The starting design was an antibody Fv modelled against the Gp29 protein. Its CDR-H2 lay across a set of target strands, while both CDR3 loops gathered around a phenylalanine in a target loop.

Target: MFRVDFIDIGASNKNFSKYIKEINHENLYHAVKPYLQSRNIWFTCRDGEGVVFAGFQTVGKFKVIIEI

Starting design: VH: QVQLVQSGAEVKKPGASVKVSCKASGYTFKLALINWVRQATGQGLEWMGWILTGLDHTGYAQKFQGRVTMTRNTSISTAYMELSSLRSEDTAVYYCARLDPGVSESSLGYWGQGTTVTVSS VL: QSVLTQPPSVSAAPGQKVTISCSGSSSNIGAYDVSWYQQLPGTAPKLLIYDDDDRPSGIPDRFSGSKSGTSATLGITGLQTGDEADYYCGTRDKNNPQDFVFGGGTKLTVL

Predicted structure:
Amino acid sequence: MFRVDFIDIGASNKNFSKYIKEINHENLYHAVKPYLQSRNIWFTCRDGEGVVFAGFQTVGKFKVIIEI
Amino acid sequence: QVQLVQSGAEVKKPGASVKVSCKASGYTFKLALINWVRQATGQGLEWMGWILTGLDHTGYAQKFQGRVTMTRNTSISTAYMELSSLRSEDTAVYYCARLDPGVSESSLGYWGQGTTVTVSS
Amino acid sequence: QSVLTQPPSVSAAPGQKVTISCSGSSSNIGAYDVSWYQQLPGTAPKLLIYDDDDRPSGIPDRFSGSKSGTSATLGITGLQTGDEADYYCGTRDKNNPQDFVFGGGTKLTVL
């Protein structure tokens, strides 16, 4: 189980945390979709530092923290 | 107004590397995806990958994985694409491109002028 | 070799209408917005259509886009000799969501 801190998500710059069993597209998408209008949401994650995209536009960031 | 200005033409031998630059001007360089696209003579556009200029994140097309490296120098608003182990089929015009934030999140609205790379023995 | 299939060439006379197709699948055109690019001889590509059917400022309304299912279409009416160019569709694909993909391109000849 991971704690994921989402930072500046969407037009409202929403900040929140979620506990996610597995870091993958589906789980990250479900966490952010309430705050985003785009159908073209995707993610990159490198060394626990992540970015949320809507097409070619950045729409937020996230950090992955390992917790049990 | 965003402008993308690329480095000049290059002539290389097989097995060498080439590094193409793309200098952005305007206020929107931060956290932008700079995409790289190439086009061999008489051929179609081929997407190569992207670099996120505000962070050291990249994504490469599978075809170029292991041969392409994209970097940036934020202080001079410049992105770079380096292609190694060059072959004659790498002869192409190389473009950088990015979104136009006033238009669409899903399209490439700004393009550099192109950089011709010729690989010949 | 592209997952997006375009006819290699189309032609029509000045003043006529032409359409250029871009055929894909439910994982790309069926899931994501399509953009179209015009490349005049010796120049960089230019964005022509975005979000399936919208035009950037400065693109005349004789250029139009549409999408049905897994296929997109660029329409050009009132053809002019200056429309002679290569045309590319572009979109994303669910199988590689961080990638962008272009169609193979269509050469328009105005006779």
């Amino acid at each position: 189980m991971f704690r994921v801190d989402f930072i500046d998500i969407g037009a409202s710059n929403k900040n929140f945390s979620k506990y996610i069993k597995e870091i993958n597209h589906e789980n990250l998408y479900h966490a952010v979709k309430p705050y985003l209008q785009s159908r073209n949401i995707w993610f990159t994650c490198r060394d626990g530092e992540g970015v949320v995209f809507a097409g070619f536009q950045t729409v937020g960031k996230f950090k992955v923290i390992i917790e049990i | 107004q965003v402008q993308l200005v690329q480095s000049g033409a290059e002539v290389k031998k097989p097995g060498a590397s080439v590094k193409v630059s793309c200098k952005a001007s305007g206020y929107t360089f931060k956290l932008a995806l700079i995409n790289w696209v190439r086009q061999a003579t008489g051929q179609g556009l081929e997407w190569m990958g992207w670099i996120l200029t505000g962070l050291d994140h990249t994504g490469y097309a599978q075809k170029f994985q292991g041969r392409v490296t994209m970097t940036r120098n934020t202080s001079i608003s410049t992105a770079y694409m380096e292609l190694s182990s060059l072959r004659s089929e790498d002869t192409a015009v190389y473009y950088c491109a990015r979104l136009d934030p006033g238009v669409s999140e899903s399209s490439l609205g700004y393009w550099g002028q192109g950089t011709t790379v010729t690989v010949s023995s | 070799q592209s997952v997006l299939t375009q006819p290699p060439s189309v032609s029509a006379a000045p003043g006529q209408k032409v359409t250029i197709s871009c055929s894909g699948s439910s994982s790309n055109i069926g899931a994501y917005d399509v953009s179209w690019y015009q490349q005049l001889p010796g120049t960089a590509p230019k964005l022509l259509i975005y979000d399936d059917d919208d035009r950037p400022s400065g693109i005349p309304d004789r250029f139009s886009g549409s999408k049905s299912g897994t296929s997109a279409t660029l329409g050009i009416t009132g053809l002019q000799t200056g429309d002679e160019a290569d045309y590319y569709c572009g979109t994303r694909d669910k199988n590689n969501p961080q990638d962008f993909v272009f169609g193979g391109g269509t050469k328009l000849t105005v006779l």

All structures, and all gains or losses in binding described here, were computed rather than measured. Binder residues carry H: (heavy) or L: (light), target residues have no prefix, and numbering is sequential along each chain.

Target F56 was surrounded by H:L33, H:N35, H:L99, H:L108, L:R92 and L:F100. H:W50, H:L52 and H:H57 covered the strands, and CDR-L1 faced R39 and N40.

Step 1 made H:H57L/L:Q98I, replacing a histidine that rested on T44 and R46 and a glutamine that touched W42. The variant ranked lower than the start. H:L57 met V51 instead, and H:D56 lost its backbone hydrogen bond to R46. Since L:I98 still reached W42, the looser hold around R46 was a plausible cause.

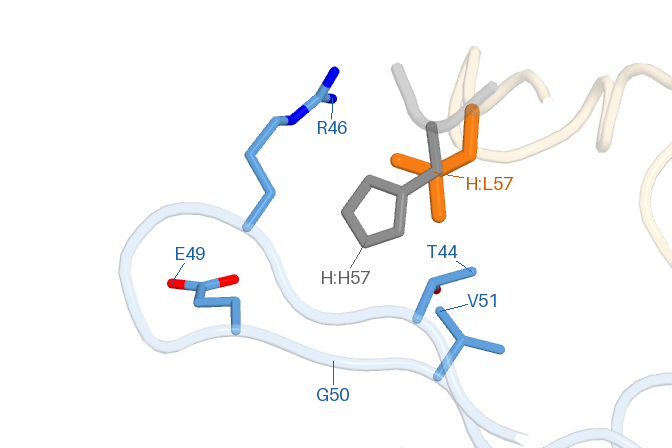
H:H57L near T44, R46 and V51, with the old side chain gray, the new one orange and target residues blue. Dashes in these pictures mark polar contacts in a single prediction; a bond that most other predictions lack is treated as absent in the text.

Step 2, H:L52H/H:S106T, changed a leucine lying against V51 and F53 and a CDR-H3 serine grazing N40 and F56. Predicted binding was reduced relative to the start. H:H52 kept both neighbours and hydrogen-bonded to T58, while H:T106 and H:E105 engaged N40 and L:Y32 lost it. Either added polarity beside hydrophobic residues or rearrangement around N40 may have outweighed the new bonds.

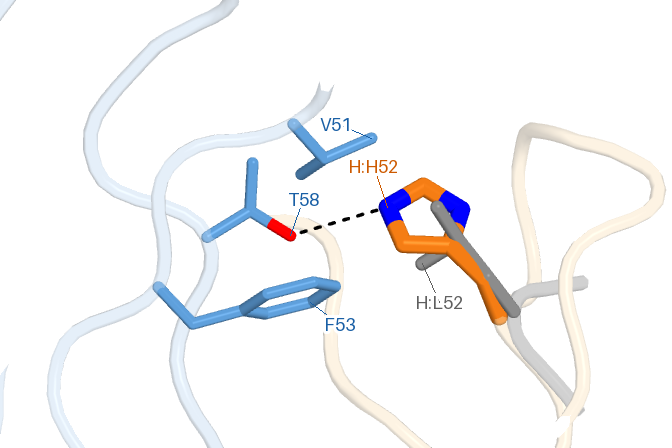
H:L52H with target V51, F53 and T58.

Step 3 altered only that serine beside N40 and F56, through H:S106F. It came out far behind the start, and the model could not place the antibody reliably. There was probably too little room for a ring beside the target loops.

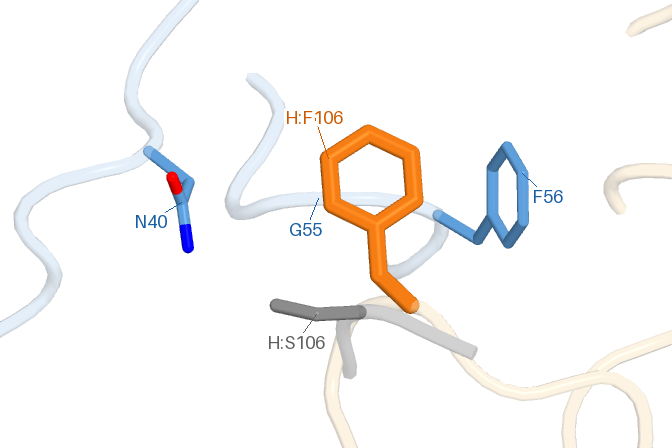
H:S106F with target N40, G55 and F56.

Step 4 introduced H:A32Q/L:D33Y. The CDR-H1 alanine had no stable target contact, and the CDR-L1 aspartate formed a salt bridge with R39. Predicted binding improved, and this variant became the running best. L:Y33 lay against R39, suggesting that an aromatic face could serve the flat arginine group in place of a countercharge. H:Q32 made no lasting contact, but neighbouring H:L31 gained a backbone hydrogen bond to T58, so either substitution could have helped.

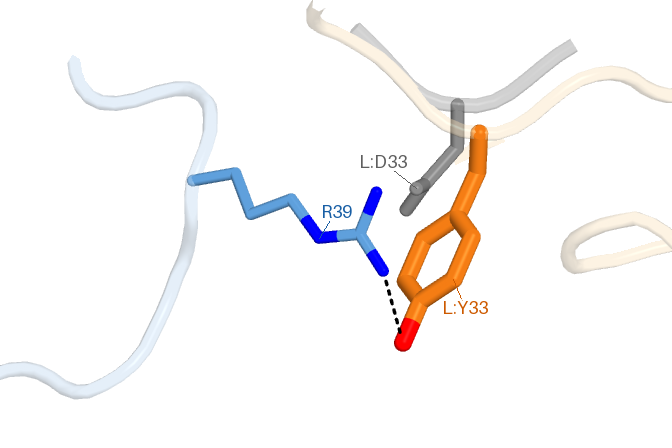
L:D33Y with target R39.

In step 5, H:H57N replaced a histidine that now hydrogen-bonded to T44 and lay along T44, C45 and R46. By the model, the variant was less likely to bind than the running best. Asparagine kept only the hydrogen bond, implying that the ring's packing mattered.

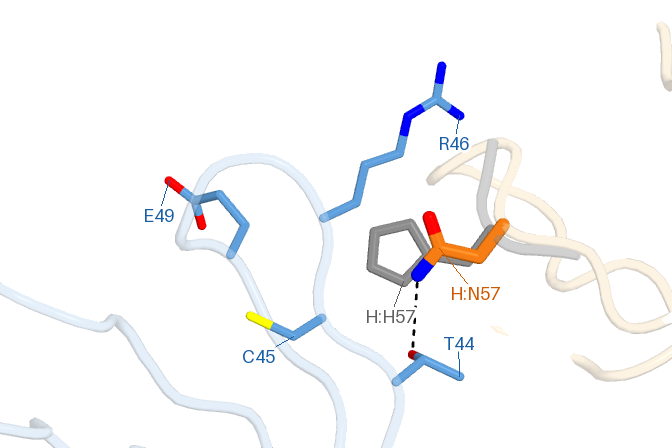
H:H57N with target T44, C45 and R46.

Step 6 applied H:L52Y/H:S106Y to the leucine on V51 and F53 and the serine at the edge of F56. It ranked far lower, and no dependable binding geometry emerged. Crowding at H:106 would agree with step 3, although H:Y52 may have contributed.

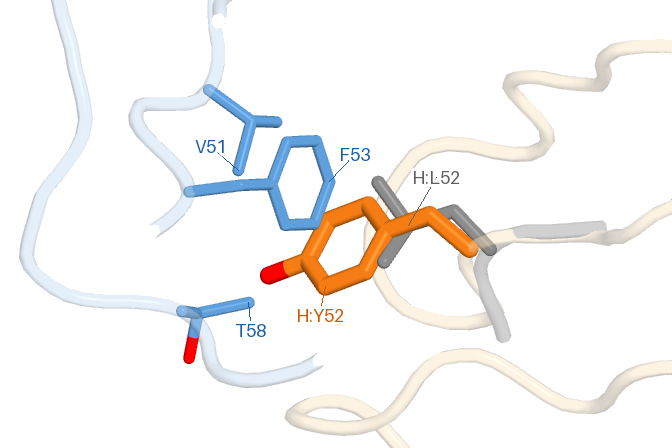
H:L52Y with target V51, F53 and T58.

Step 7, H:W50V/H:H57D, exchanged the tryptophan covering W42 and T44 and the histidine spanning T44 to R46. The pair was predicted to weaken binding greatly. The complex was too uncertain for contacts to be assigned, but removing two rings from one target strand presumably cost considerable packing.

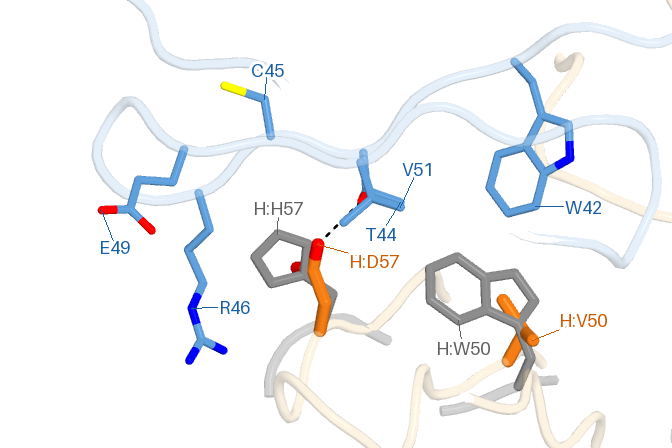
H:W50V/H:H57D with target W42, T44, C45 and R46.

Step 8 made H:W50Y at the same site over W42 and T44. This variant came out behind the running best. Tyrosine reached both residues and H:T58 gained a backbone hydrogen bond to R46, but H:L31 lost its bond to T58 and H:H57 left C45. The smaller ring may have shifted how the heavy chain sat.

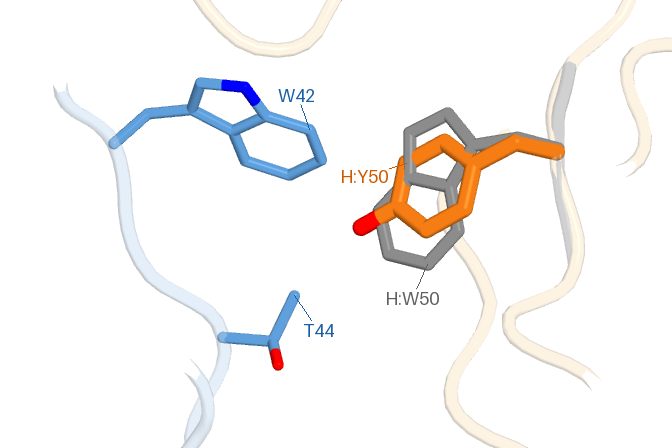
H:W50Y with target W42 and T44.

In step 9, H:L52R/H:T58N replaced the leucine against V51 and F53 and a threonine that just brushed R46. Predicted binding fell sharply. H:R52 contacted T58 instead, H:N58 had no consistent partner, and both H:D56 and H:H57 lost contacts with R46. Despite some gains elsewhere, a long, charged side chain seemed poorly suited to the hydrophobic patch.

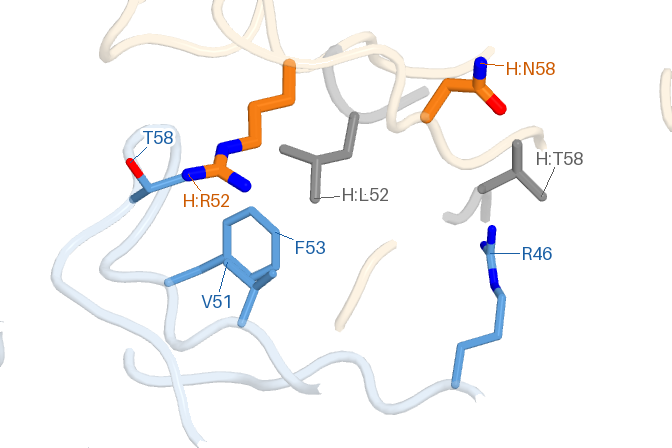
H:L52R/H:T58N with target R46, V51, F53 and T58.

Step 10 tested H:L31W/L:Y33R, where the leucine had made a backbone hydrogen bond to T58 and the tyrosine had rested on R39. The variant ranked lower. H:W31 touched K61 without retaining that bond, and L:R33 no longer held the target. Repulsion from R39 or the missing bond could explain the decline.

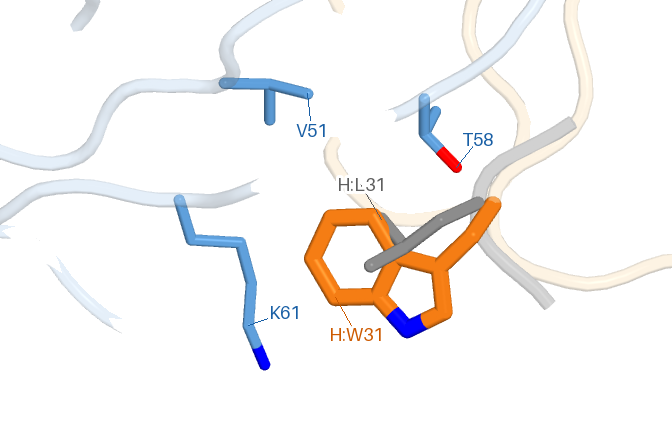
H:L31W with target V51, T58 and K61.

Step 11 examined H:W50V alone, again replacing the indole over W42 and T44. The model rated it far less likely to bind. Valine scarcely reached W42, and new contacts elsewhere with R46 and G55 did not compensate. Together with the milder loss for tyrosine, this pointed to a need for a broad aromatic surface.

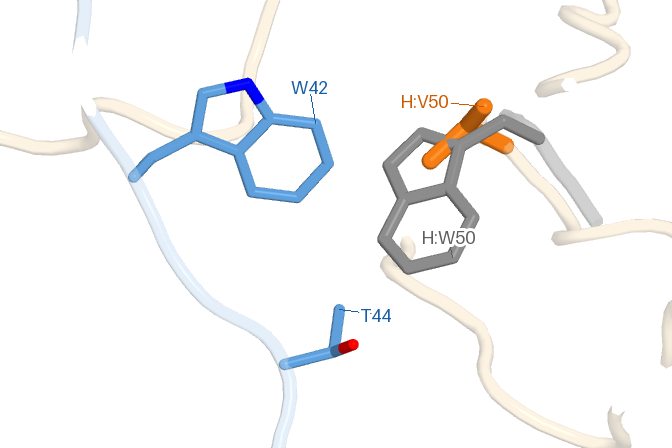
H:W50V with target W42 and T44.

Step 12, L:R92F, changed a CDR-L3 arginine lying against N40, G55 and F56. It came out ahead in the prediction and was carried forward. Phenylalanine kept the same partners, and L:P97 gained a backbone hydrogen bond to N40. A neutral ring probably complemented F56 better than a flexible, charged chain.

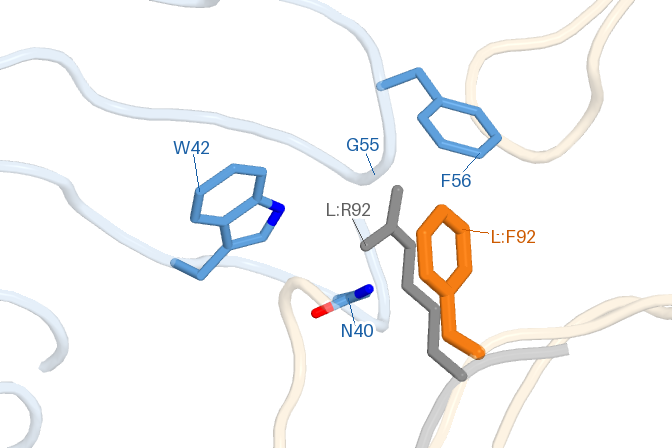
L:R92F with target N40, W42, G55 and F56.

Step 13 brought H:L52I/L:F100N to the leucine on V51 and F53 and a CDR-L3 phenylalanine on F56. Predicted binding was reduced against the new running best. H:I52 kept its neighbours and added T44, and L:N100 still touched F56, so the contacts did not explain the loss. A small polar amide may have enclosed F56 less well.

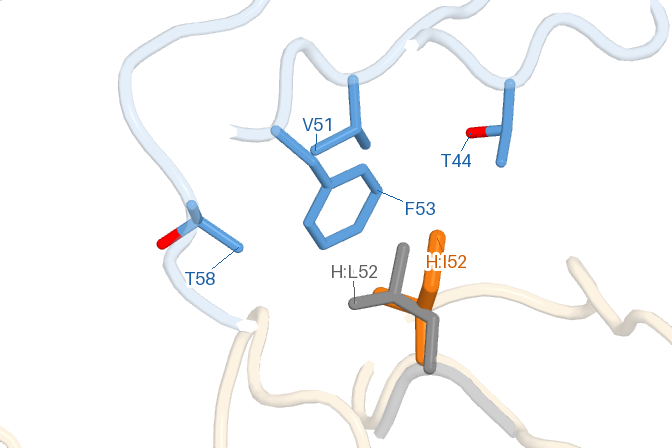
H:L52I with target T44, V51, F53 and T58.

In step 14, H:K30T/H:L108R replaced a CDR-H1 lysine without a regular target partner and a CDR-H3 leucine adjoining F56. The variant ranked far lower and yielded no trustworthy pose. Placing a charge in the F56 pocket seemed the likelier cause, though neither substitution was tested alone.

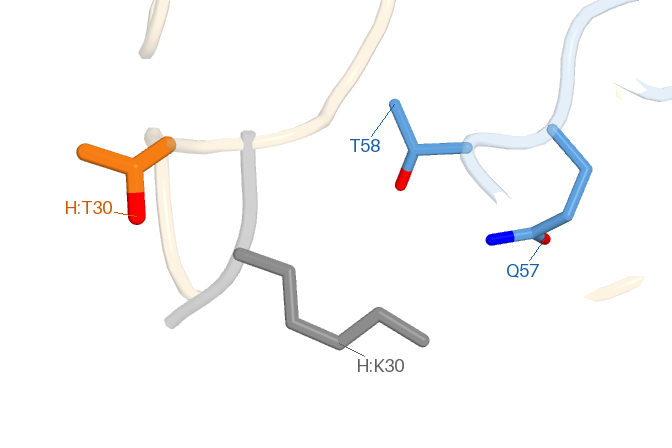
H:K30T overlaid on the earlier design's pose, with target Q57 and T58.

Step 15 made H:L99R/L:F92L. The CDR-H3 leucine had contacted F56 and Q57, and the phenylalanine N40, G55 and F56. The pair fell far behind in the prediction. H:R99 kept its partners, but L:L92 missed G55, L:P97 lost its bond to N40, and L:Y32 left R39. Charge beside F56, loss of the ring, or both may have been responsible.

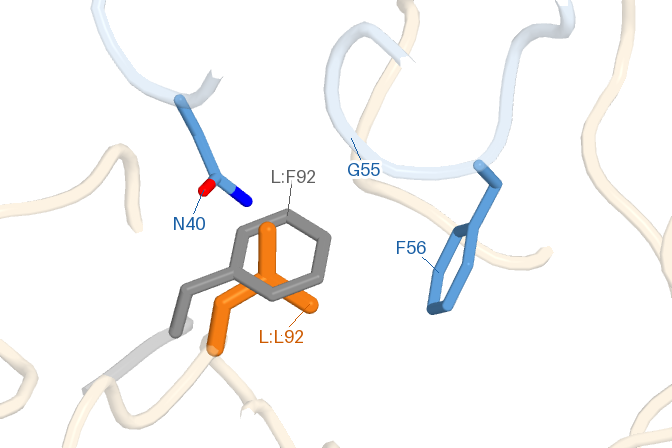
L:F92L with target N40, G55 and F56.

Step 16, L:Y32Q/L:F100Y, changed the CDR-L1 tyrosine against R39 and N40 and the phenylalanine against F56. It was predicted to strengthen binding, and both substitutions were kept. L:Q32 preserved the packing and hydrogen-bonded to the R39 backbone, L:D52 gained a salt bridge with R39, and L:Y100 stayed on F56. Better polar pairing around R39 was a plausible reason, but the two substitutions' effects could not be separated.

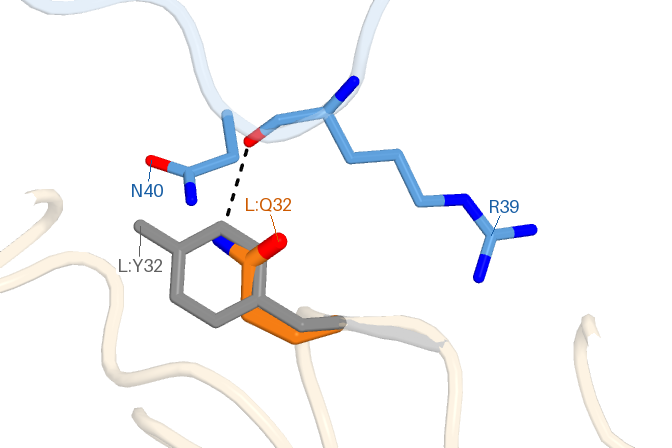
L:Y32Q with target R39 and N40.

That variant was the best overall. Carrying H:A32Q/L:Y32Q/L:D33Y/L:R92F/L:F100Y, it ranked far higher than the start and had a confidently predicted interface.

Final design: VH: QVQLVQSGAEVKKPGASVKVSCKASGYTFKLQLINWVRQATGQGLEWMGWILTGLDHTGYAQKFQGRVTMTRNTSISTAYMELSSLRSEDTAVYYCARLDPGVSESSLGYWGQGTTVTVSS VL: QSVLTQPPSVSAAPGQKVTISCSGSSSNIGAQYVSWYQQLPGTAPKLLIYDDDDRPSGIPDRFSGSKSGTSATLGITGLQTGDEADYYCGTFDKNNPQDYVFGGGTKLTVL

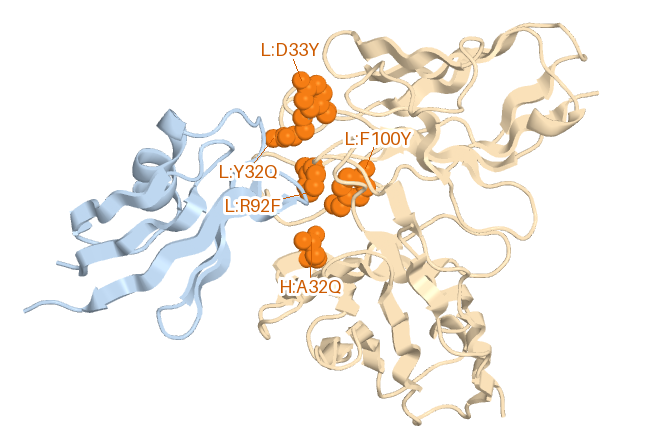
The final complex, with the target pale blue, the binder pale orange and side chains that differ from the start as orange spheres.

Overall, the predictions favored an uncharged, largely hydrophobic pocket around F56, with leucines at H:33, H:99 and H:108 and aromatic rings at L:92 and L:100, while H:E105 retained its hydrogen bonds to S38 and the F56 backbone. On the strands, they favored tryptophan at H:50 over W42, histidine at H:57 along T44 to R46 and, judging only from paired substitutions, leucine at H:52 on V51 and F53. Around R39, the preferred combination was glutamine at L:32, tyrosine at L:33 and aspartate at L:52. The clearest things to avoid were smaller side chains at H:50 or H:57 and a bulky ring at H:106. Less directly, the predictions also argued against adding positive charge beside F56, R39 or the patch formed by V51 and F53.